# Redesigning a minibinder for a flavin reductase like protein

Our target is a flavin reductase like domain-containing protein from Pseudomonadota.

Here is its sequence: MSVCADQFREGMRRLAASVTILTTRLADGTRIGMTATAVCSVSGEPPTLLCCINRTNATHRAFTETGFYAVNVLAMGEQDIASRFAARMEPEERFGRGAWTQLETGAPILESAAAAFDCRIVQTMEAGSHSIFLGEILSIAVRGGHVMPLLYAHGDYGGFSGPRTALDAIFWTPDWQVYDQ

And here is our starting minibinder: GELTPEERNALAVIAPVAFSPGGMLSDKHPKPSDFESADEMLAEAMKDPEFRKIAEKVLAAIREIRQ

Backbone model:
């Protein structure tokens, strides 16, 4: 495991209450991704997180087929990317904004992200209309400097605020995350 | 056992999804926006036997991963 403890701690601090882009890459090279907030840390040893995805979302099928995903924590000012990955458009069109690279799995990594976690799926659980994907983190990228993560609370986007606001953001799932397609 | 902060947070992330449209609790319970806190939402979700089964699966998985 090449994940540094300092990177893990800073990455998780930026993940809390953040808007993320979940991504994977199909065998034919097609990139798939969606905007999500139902993401959190579940272990530091081994480094593991979870995400929760509506079973009708195309990204759900993609994760099931690929067995890996990345979590890209958006930075303040990246609201256009968040909106793009929540809008109806062709999968590859979503990636027309932002500069995308890869780490270990091949999942798209947003170069401008406040933090990015590259994960292998180690367990999947069904929870009603959604599945929970537990991902072991294989690699982390943390953007240098004082980067404010993008938050979504009370139906609006914002920057990081005090702990109470961050906790509130964690518990408000945007409608697009539960949208049935 | 006692929930660790990470375990509690994982359940708190899942609970709002359950109360959202199409979620397992959406037809009988308040919407996520009707709750005043994460603790309140999780406490309400834990009253439901089906949610408790999922919570136990999630907790078991987290605990197995840590070993």
């Amino acid at each position: 495991m090449s994940v540094c403890a300092d990177q893990f701690r800073e990455g998780m601090r930026r993940l809390a209450a953040s808007v993320t882009i979940l991504t994977t890459r199909l065998a034919d090279g097609t990139r798939i991704g969606m905007t999500a907030t139902a993401v959190c840390s579940v272990s530091g040893e081994p480094p593991t997180l979870l995400c929760c995805i509506n079973r009708t979302n195309a990204t759900h099928r993609a994760f099931t087929e690929t067995g890996f995903y990345a979590v890209n924590v958006l930075a303040m000012g990246e609201q256009d990317i968040a909106s793009r990955f929540a809008a109806r458009m062709e999968p590859e069109e979503r990636f027309g904004r932002g500069a995308w690279t890869q780490l270990e799995t091949g999942a798209p990594i947003l170069e401008s992200a406040a933090a990015a976690f590259d994960c292998r799926i180690v367990q999947t659980m069904e929870a009603g209309s959604h599945s929970i994907f537990l991902g072991e983190i294989l690699s982390i990228a943390v953007r240098g400097g004082h980067v404010m993560p993008l938050l979504y609370a009370h139906g609006d986007y914002g920057g990081f605020s005090g702990p109470r606001t961050a906790l509130d953001a964690i518990f408000w799932t945007p409608d697009w995350q539960v949208y049935d397609q | 056992g006692e929930l660790t902060p990470e375990e509690r947070n994982a359940l708190a992330v899942i609970a709002p999804v359950a109360f959202s449209p199409g979620g397992m609790l959406s037809d009988k319970h308040p919407k996520p926006s009707d709750f005043e806190s994460a603790d309140e939402m999780l406490a309400e979700a834990m009253k439901d036997p089906e949610f408790r089964k999922i919570a136990e699966k999630v907790l078991a998985a987290i605990r197995e991963i840590r070993q």

Every structure and binding outcome that follows is a computed prediction, untested by experiment.

## Val58Tyr + Ile65Leu

We begin with Val58Tyr + Ile65Leu, and predicted binding weakens relative to the parent, our best design so far. In the binder's third helix, Val58 rests on target Met125, while Ile65 fits against Pro46, Thr48 and Leu134. The variant has no reliable placement on the target. Tyrosine's bulk or leucine's different branching may spoil the fit, and we keep the starting design.

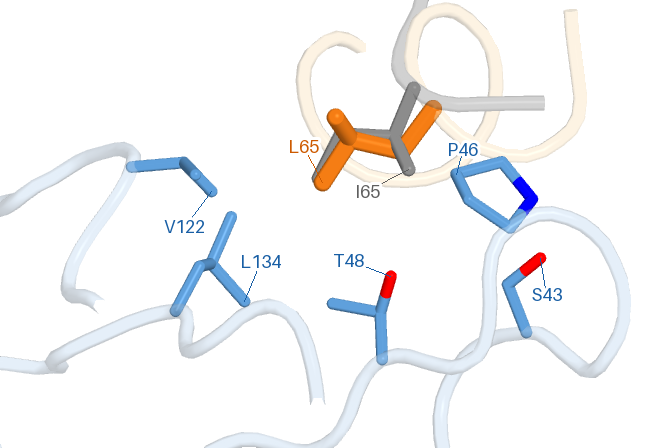
Ile65Leu is overlaid on the parent's pose near target Pro46, Thr48 and Leu134, with the old side chain gray, the new one orange and the target blue. Dashes in these pictures mark polar contacts in a single prediction; some don't hold up in repeat predictions, and the text doesn't count them.

## Met24Gln + Ala38Gln

For Met24Gln + Ala38Gln, the model expects binding to rise. Binder position 24, in a loop, has no lasting contact before or after. Binder Ala38, in the second helix, leans on target Phe171, a contact that glutamine gives up as the binder shifts. These contacts don't explain the gain, but both glutamines go into the new parent.

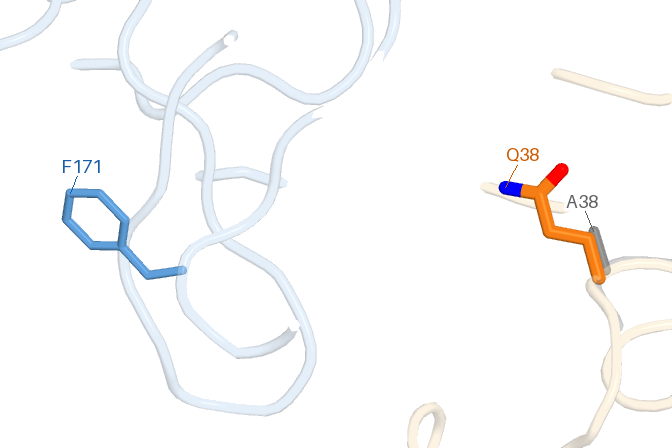
The binder's Ala38Gln swap appears with target Phe171.

## Val13Leu + Ser33Asn

Against the target, Val13Leu + Ser33Asn is predicted to perform far worse than the parent. Val13, in the binder's first helix, sits on target Ala38 and Cys40, and binder loop residue Ser33 meets target His154. Both swaps add bulk, and the model can no longer place the binder with confidence. Either could be responsible.

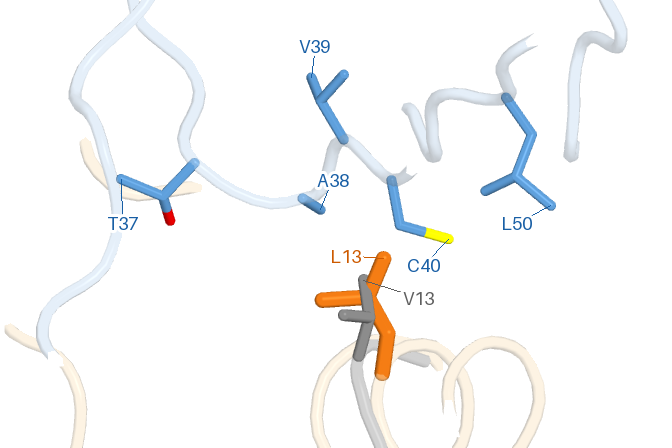
Val13Leu is shown beside target Ala38, Cys40 and Leu50.

## Val13Glu + Ile54Thr

With Val13Glu + Ile54Thr, predicted binding is greatly weakened. The parent sets Val13 against target Ala38 and Cys40, and third-helix Ile54 against target Ala127. The variant finds no convincing bound arrangement. A likely reason is that burying a charge or a hydroxyl on these nonpolar patches strips away water with little in return.

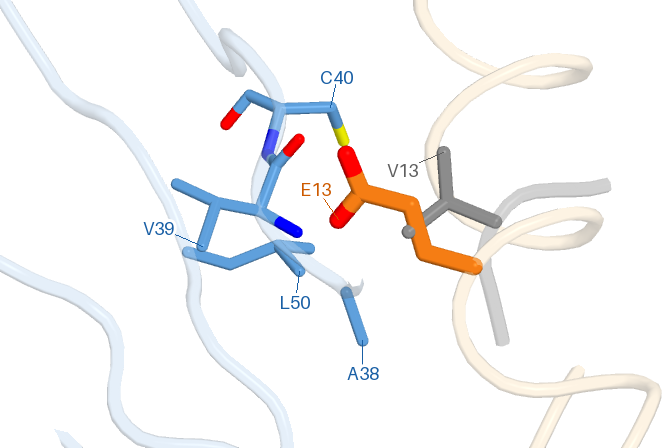
Val13Glu is laid onto the parent's pose near target Ala38, Cys40 and Leu50.

## Ala61Ser + Arg66Glu

For Ala61Ser + Arg66Glu, the model expects binding to fall sharply. Along the binder's third helix, Ala61 touches target Met125, and Arg66 hydrogen-bonds to the backbone of target Val42. After the swaps, the binder's position is uncertain. Serine adds polarity at a greasy contact, while glutamate reverses a charge and cannot donate that hydrogen bond; both may matter.

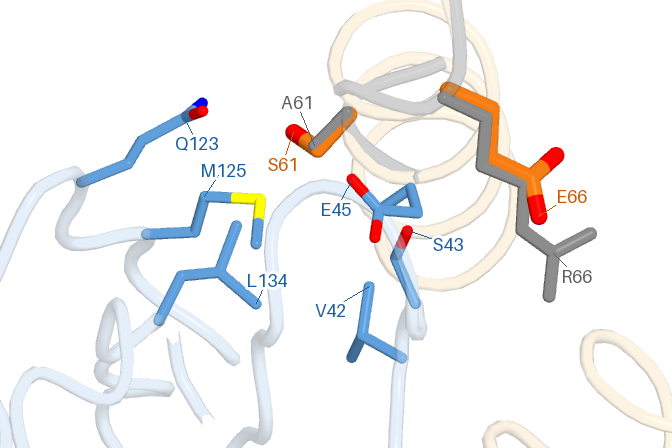
Arg66Glu and Ala61Ser are overlaid on the parent's pose near target Val42, Glu45 and Met125.

## Ala10Leu + Lys57Tyr

The Ala10Leu + Lys57Tyr variant does far worse than the parent in the prediction. Binder Ala10, in the first helix, just grazes target Cys40 and Leu50, and binder Lys57, in the third, hydrogen-bonds to the backbone of target Glu126. No dependable complex emerges. Leucine may lack room, or the rigid tyrosine ring may be a poor substitute for flexible lysine.

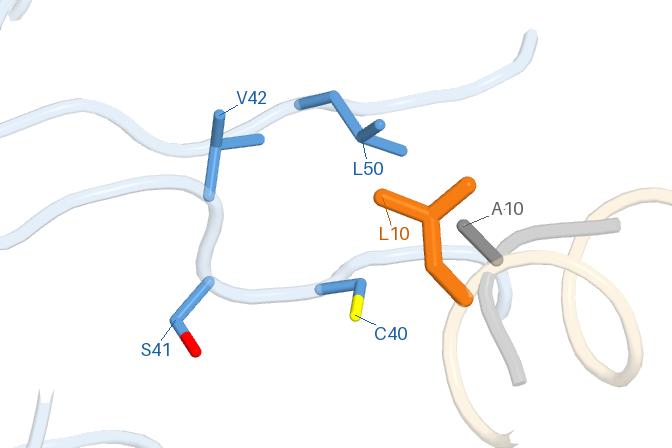
Ala10Leu appears near target Cys40, Val42 and Leu50.

## Ala10Gly + Pro21Leu

Next is Ala10Gly + Pro21Leu, and the computed call is much weaker binding. The parent's contacts here are light: Ala10 brushes target Cys40 and Leu50, and loop residue Pro21 brushes target Ser129. Yet the variant cannot be placed reliably. Perhaps the cost lies in the binder's own shape, since glycine tends to loosen a helix and removing proline frees a loop.

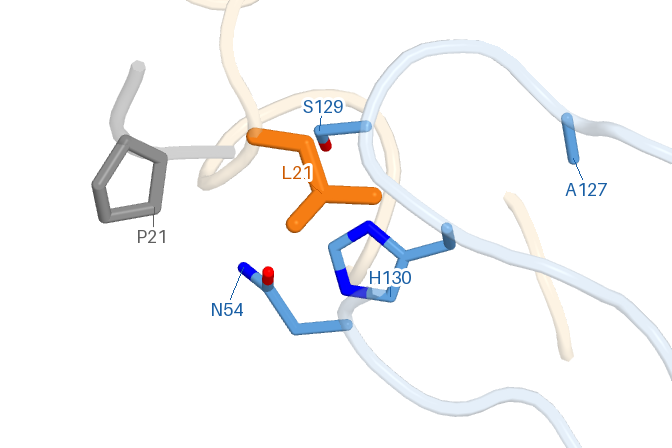
Pro21Leu is laid onto the parent's pose near target Asn54, Ser129 and His130.

## Arg8Tyr + Phe35Asp

For Arg8Tyr + Phe35Asp, binding is expected to fall. Neither binder position, 8 in the first helix or 35 in a loop, keeps contact with the target before or after. The binder moves, and its Glu6 even gains contact with target Val42. The contacts leave this round's loss unexplained.

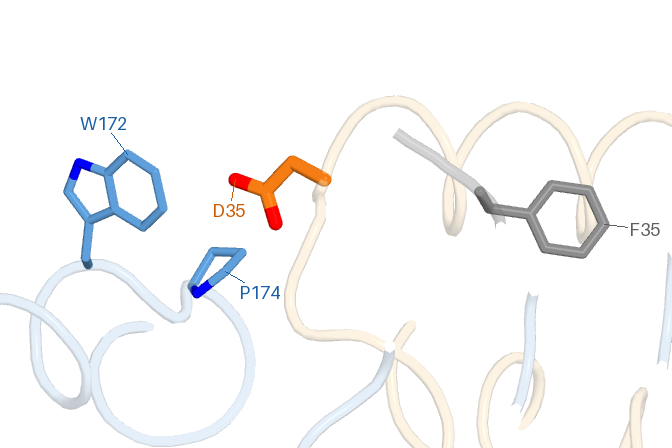
Phe35Asp appears near target Trp172 and Pro174, with the parent laid onto the new pose.

## Ile14Phe + Lys57Arg

Against the target, Ile14Phe + Lys57Arg is predicted to fare far worse than the parent. Binder Ile14, in the first helix, lies against target Ile132, while binder Lys57 bonds to the backbone of target Glu126. The variant yields no trustworthy pose. Arginine keeps the charge and can still donate hydrogen bonds, so we might suspect the phenylalanine ring, but this round cannot separate them.

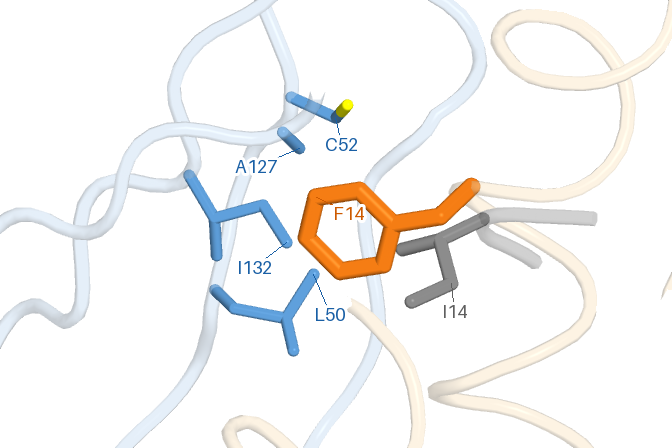
Ile14Phe is overlaid on the parent's pose near target Leu50, Cys52 and Ile132.

## Ile54Leu + Ile65Leu

With Ile54Leu + Ile65Leu, modelled binding weakens relative to the parent. Binder Ile54 covers target Ala127, and binder Ile65 meets target Pro46, Thr48 and Leu134. Leucine preserves size and greasiness but moves the branch point, and the placement becomes uncertain. Shape therefore seems to matter. Ile65Leu has now featured in two setbacks, though never alone.

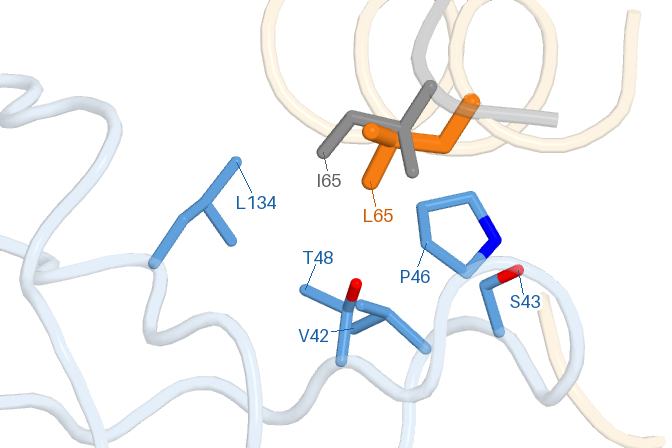
Ile65Leu is shown among target Pro46, Thr48 and Leu134.

## Val13Phe + Arg66Thr

For Val13Phe + Arg66Thr, the model expects binding to hold about level. Binder Phe13 keeps valine's contacts with target Ala38 and Cys40 and adds Val39 and Leu50. Binder Thr66 touches target Pro46, replacing arginine's hydrogen bond to Val42.

As the binder shifts, its Ile14 reaches target Leu50, its Ala61 meets target Gln123, and its Glu64 hydrogen-bonds to that glutamine, while its Ile65 loses target Thr48. Gains and losses may cancel, and we keep the parent. Notice that position 13 can accept a large ring, so bulk alone is a poor explanation for the earlier Val13Leu result.

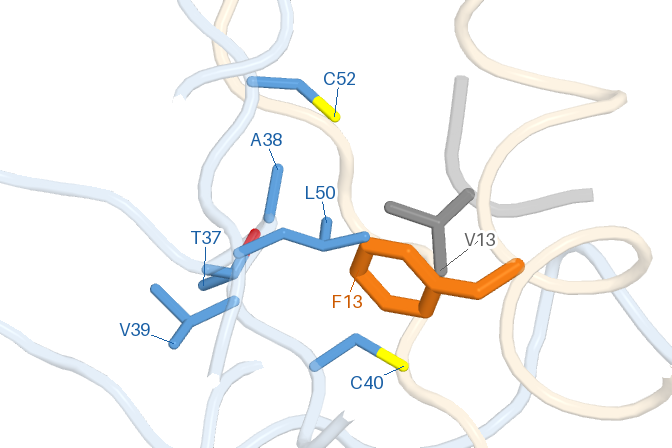
Val13Phe appears with target Ala38, Val39, Cys40 and Leu50.

## Ala12Tyr + Lys57Met

The Ala12Tyr + Lys57Met variant is predicted to perform far better than the parent. Binder position 57 trades its hydrogen bond to the target's Glu126 backbone for packing against Met125. Methionine is flexible and uncharged, so it plausibly extends the nonpolar patch formed by binder Val58 and Ala61.

Position 12, in the binder's first helix, has no persistent contact as either residue. But the pose changes, bringing binder Pro16 onto target Trp172, and tyrosine could contribute indirectly. We carry both swaps forward.

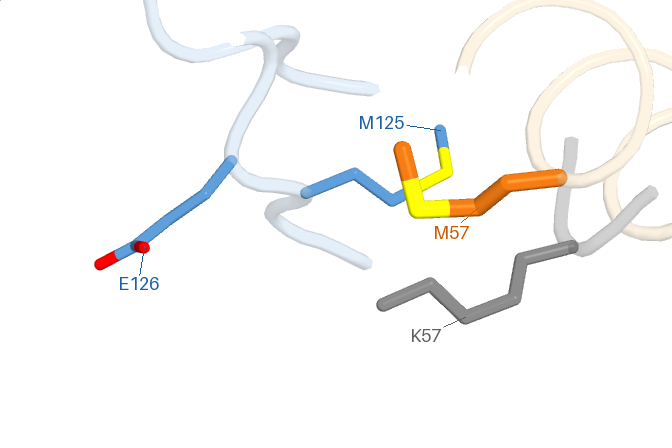
Lys57Met is shown beside target Met125 and Glu126.

## Ile54Phe + Arg66Leu

With Ile54Phe + Arg66Leu, predicted binding is much weaker than the new parent's. Binder Ile54 rests on target Ala127, and binder Arg66 bonds to the backbone of target Val42. With both replaced, the model settles on no clear arrangement. The ring may fit poorly against Ala127, and leucine offers no polar group in place of arginine's.

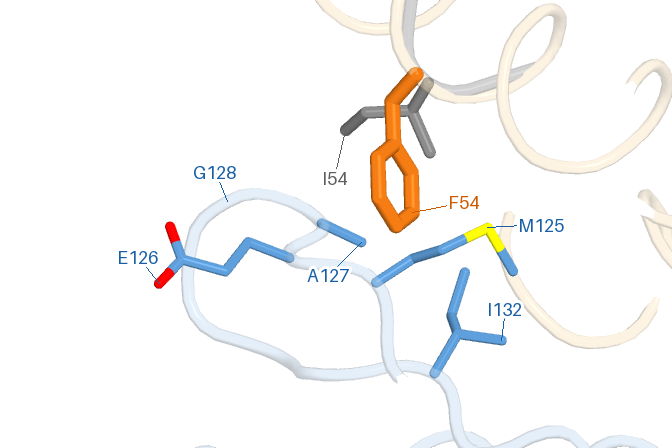
Ile54Phe is laid onto the parent's pose near target Met125, Ala127 and Ile132.

## Asn9Leu + Leu25Met

For Asn9Leu + Leu25Met, the model expects binding to drop steeply. In the binder's first helix, Leu9 packs against target Cys40, which asparagine only grazes; binder loop position 25 has no stable contact either way. The binder shifts, bringing its Lys31 to target Asp175 and its Gln38 to target Phe171, while its Ile14 leaves target Cys52 and its Pro16 leaves target Trp172. The rearrangement may cost more than it gains, though the contacts don't account for so large a drop.

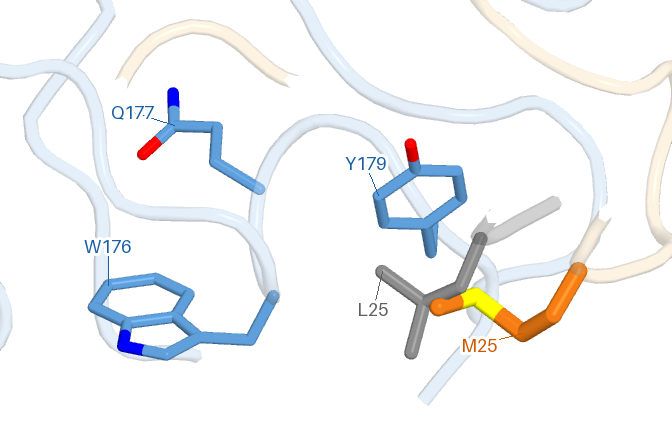
Leu25Met appears with target Trp176, Gln177 and Tyr179.

## Ile14Met + Leu25Ala

Against the target, Ile14Met + Leu25Ala is computed to do far worse than the parent. Binder Ile14 nestles against target Cys52 and Ile132, whereas binder Leu25 has no regular partner on the target. The variant's placement is unresolved. Together with the phenylalanine round, this suggests that the site prefers isoleucine's compact branching, although trimming Leu25 could also disturb the binder's fold.

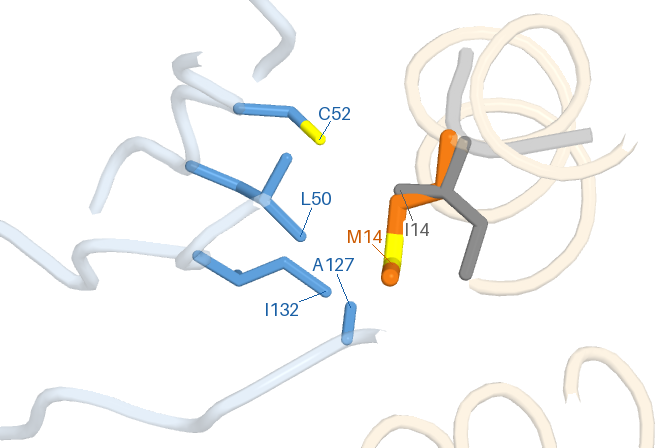
Ile14Met is overlaid on the parent's pose near target Cys52 and Ile132.

## Gln38Pro + Arg66Ser

Now take Gln38Pro + Arg66Ser, where the computed call is greatly weakened binding. Binder Ser66 only brushes target Val42, without arginine's hydrogen bond. Binder position 38 still lacks a lasting contact, but proline could strain the second helix. As the binder moves, its Pro32 finds target Trp176 and its Pro16 loses target Trp172. Either swap may contribute.

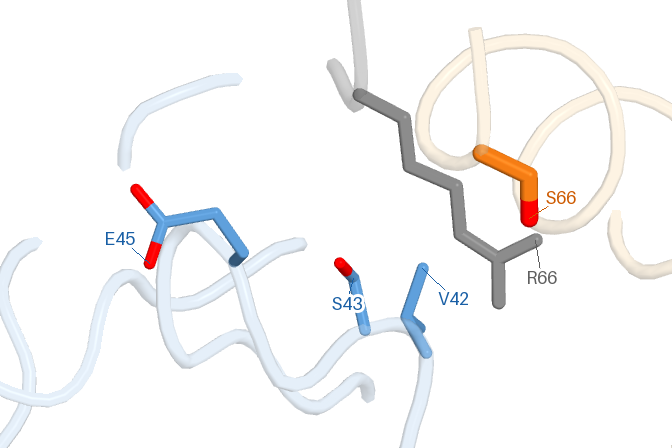
Arg66Ser is shown near target Val42, Ser43 and Glu45.

## Ser33His + Met57Ile

For Ser33His + Met57Ile, binding is expected to fall a long way. In the parent, Ser33 skims target Gly155 and Met57 lies against target Met125; the variant gives no credible pose. Isoleucine is hydrophobic too, but its shorter, branched chain may lack methionine's reach. Alternatively, histidine may crowd the loop.

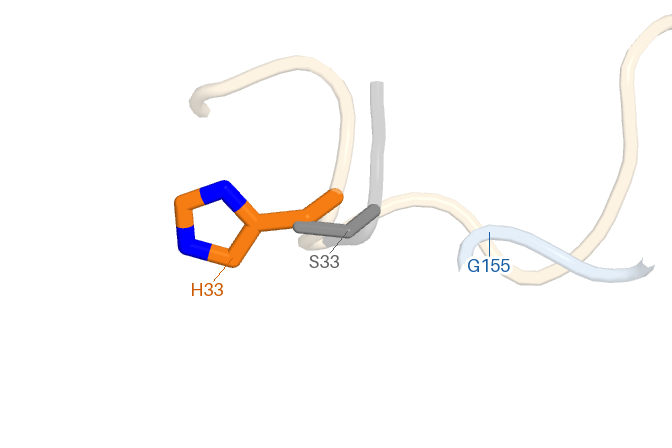
Ser33His is laid onto the parent's pose near target Gly155.

## Pro16Ala + Val17Glu

Against the target, Pro16Ala + Val17Glu is predicted to perform better than the parent. In the binder's first helix, Ala16 gives up proline's contact with target Trp172. Where binder Val17 simply touches target His130, Glu17 lies along target Ala38, Cys52 and His130 and hydrogen-bonds to the histidine. Glutamate seems to suit this spot by offering both a carbon stem and a polar tip.

The binder also shifts. Its Gly22 backbone hydrogen-bonds to target Asn54, and its Gln24 forms hydrogen bonds with target Ser129 that involve each residue's backbone, while its Ile14 loses target Cys52. Removing proline may help the helix adjust, so neither swap gets sole credit. We keep both.

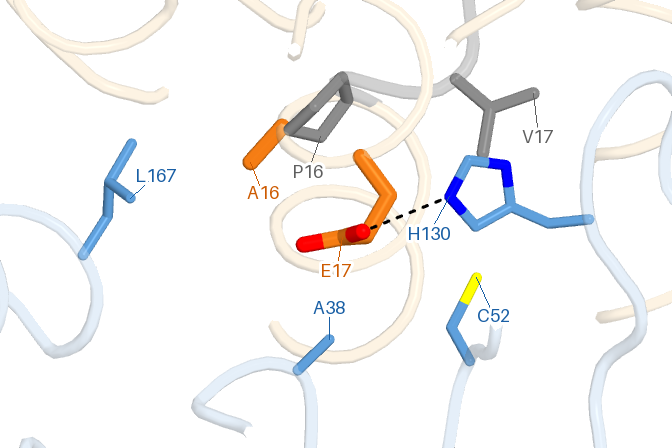
Val17Glu and Pro16Ala appear near target Ala38, Cys52 and His130, with the parent laid onto the new pose.

## What this target wants from a binder

Our best design carries Ala12Tyr + Pro16Ala + Val17Glu + Met24Gln + Ala38Gln + Lys57Met. Its interface is modelled with confidence, and its predicted binding is far better than the starting design's.

Here is its sequence: GELTPEERNALYVIAAEAFSPGGQLSDKHPKPSDFESQDEMLAEAMKDPEFRKIAEMVLAAIREIRQ

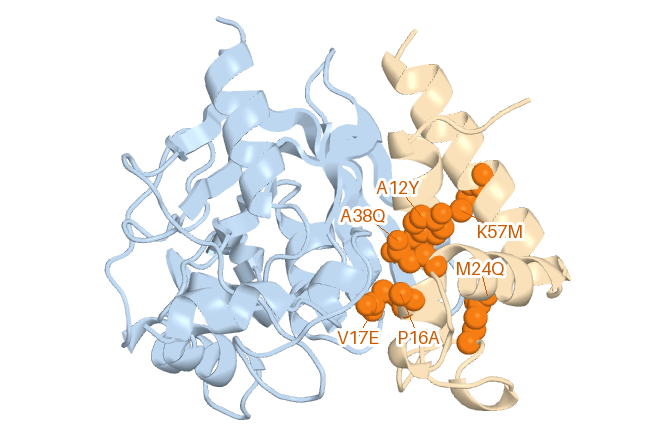
The whole final complex shows the target in pale blue and the binder in pale orange, with side chains that differ from the start as orange spheres.

The predictions favor closely fitted, mostly nonpolar faces on the binder's first and third helices. On the first, Val13 covers target Ala38 and Cys40, Ile14 meets target Ile132, and Glu6 leans on target Val42. On the third, Ile54 meets target Ala127; flexible Met57 joins the smaller Val58 and Ala61 around target Met125; Ile62 touches target Val42; and Ile65 fits against target Pro46, Thr48 and Leu134.

They favor polar groups where a partner is waiting: binder Glu17 with target His130, the binder's Gly22 and Gln24 with target Asn54 and Ser129, and binder Arg66 with the backbone of target Val42. Threonine at 66 appears tolerable alongside Phe13.

Because the swaps come in pairs, the cautions are tentative. The predictions favor keeping the binder's isoleucines at 14, 54 and 65, even over other hydrophobic residues, and its alanine at 10. They argue against tyrosine at 57 or 58, proline in the second helix, and charged or polar side chains at the nonpolar contacts made by 13, 54 and 61.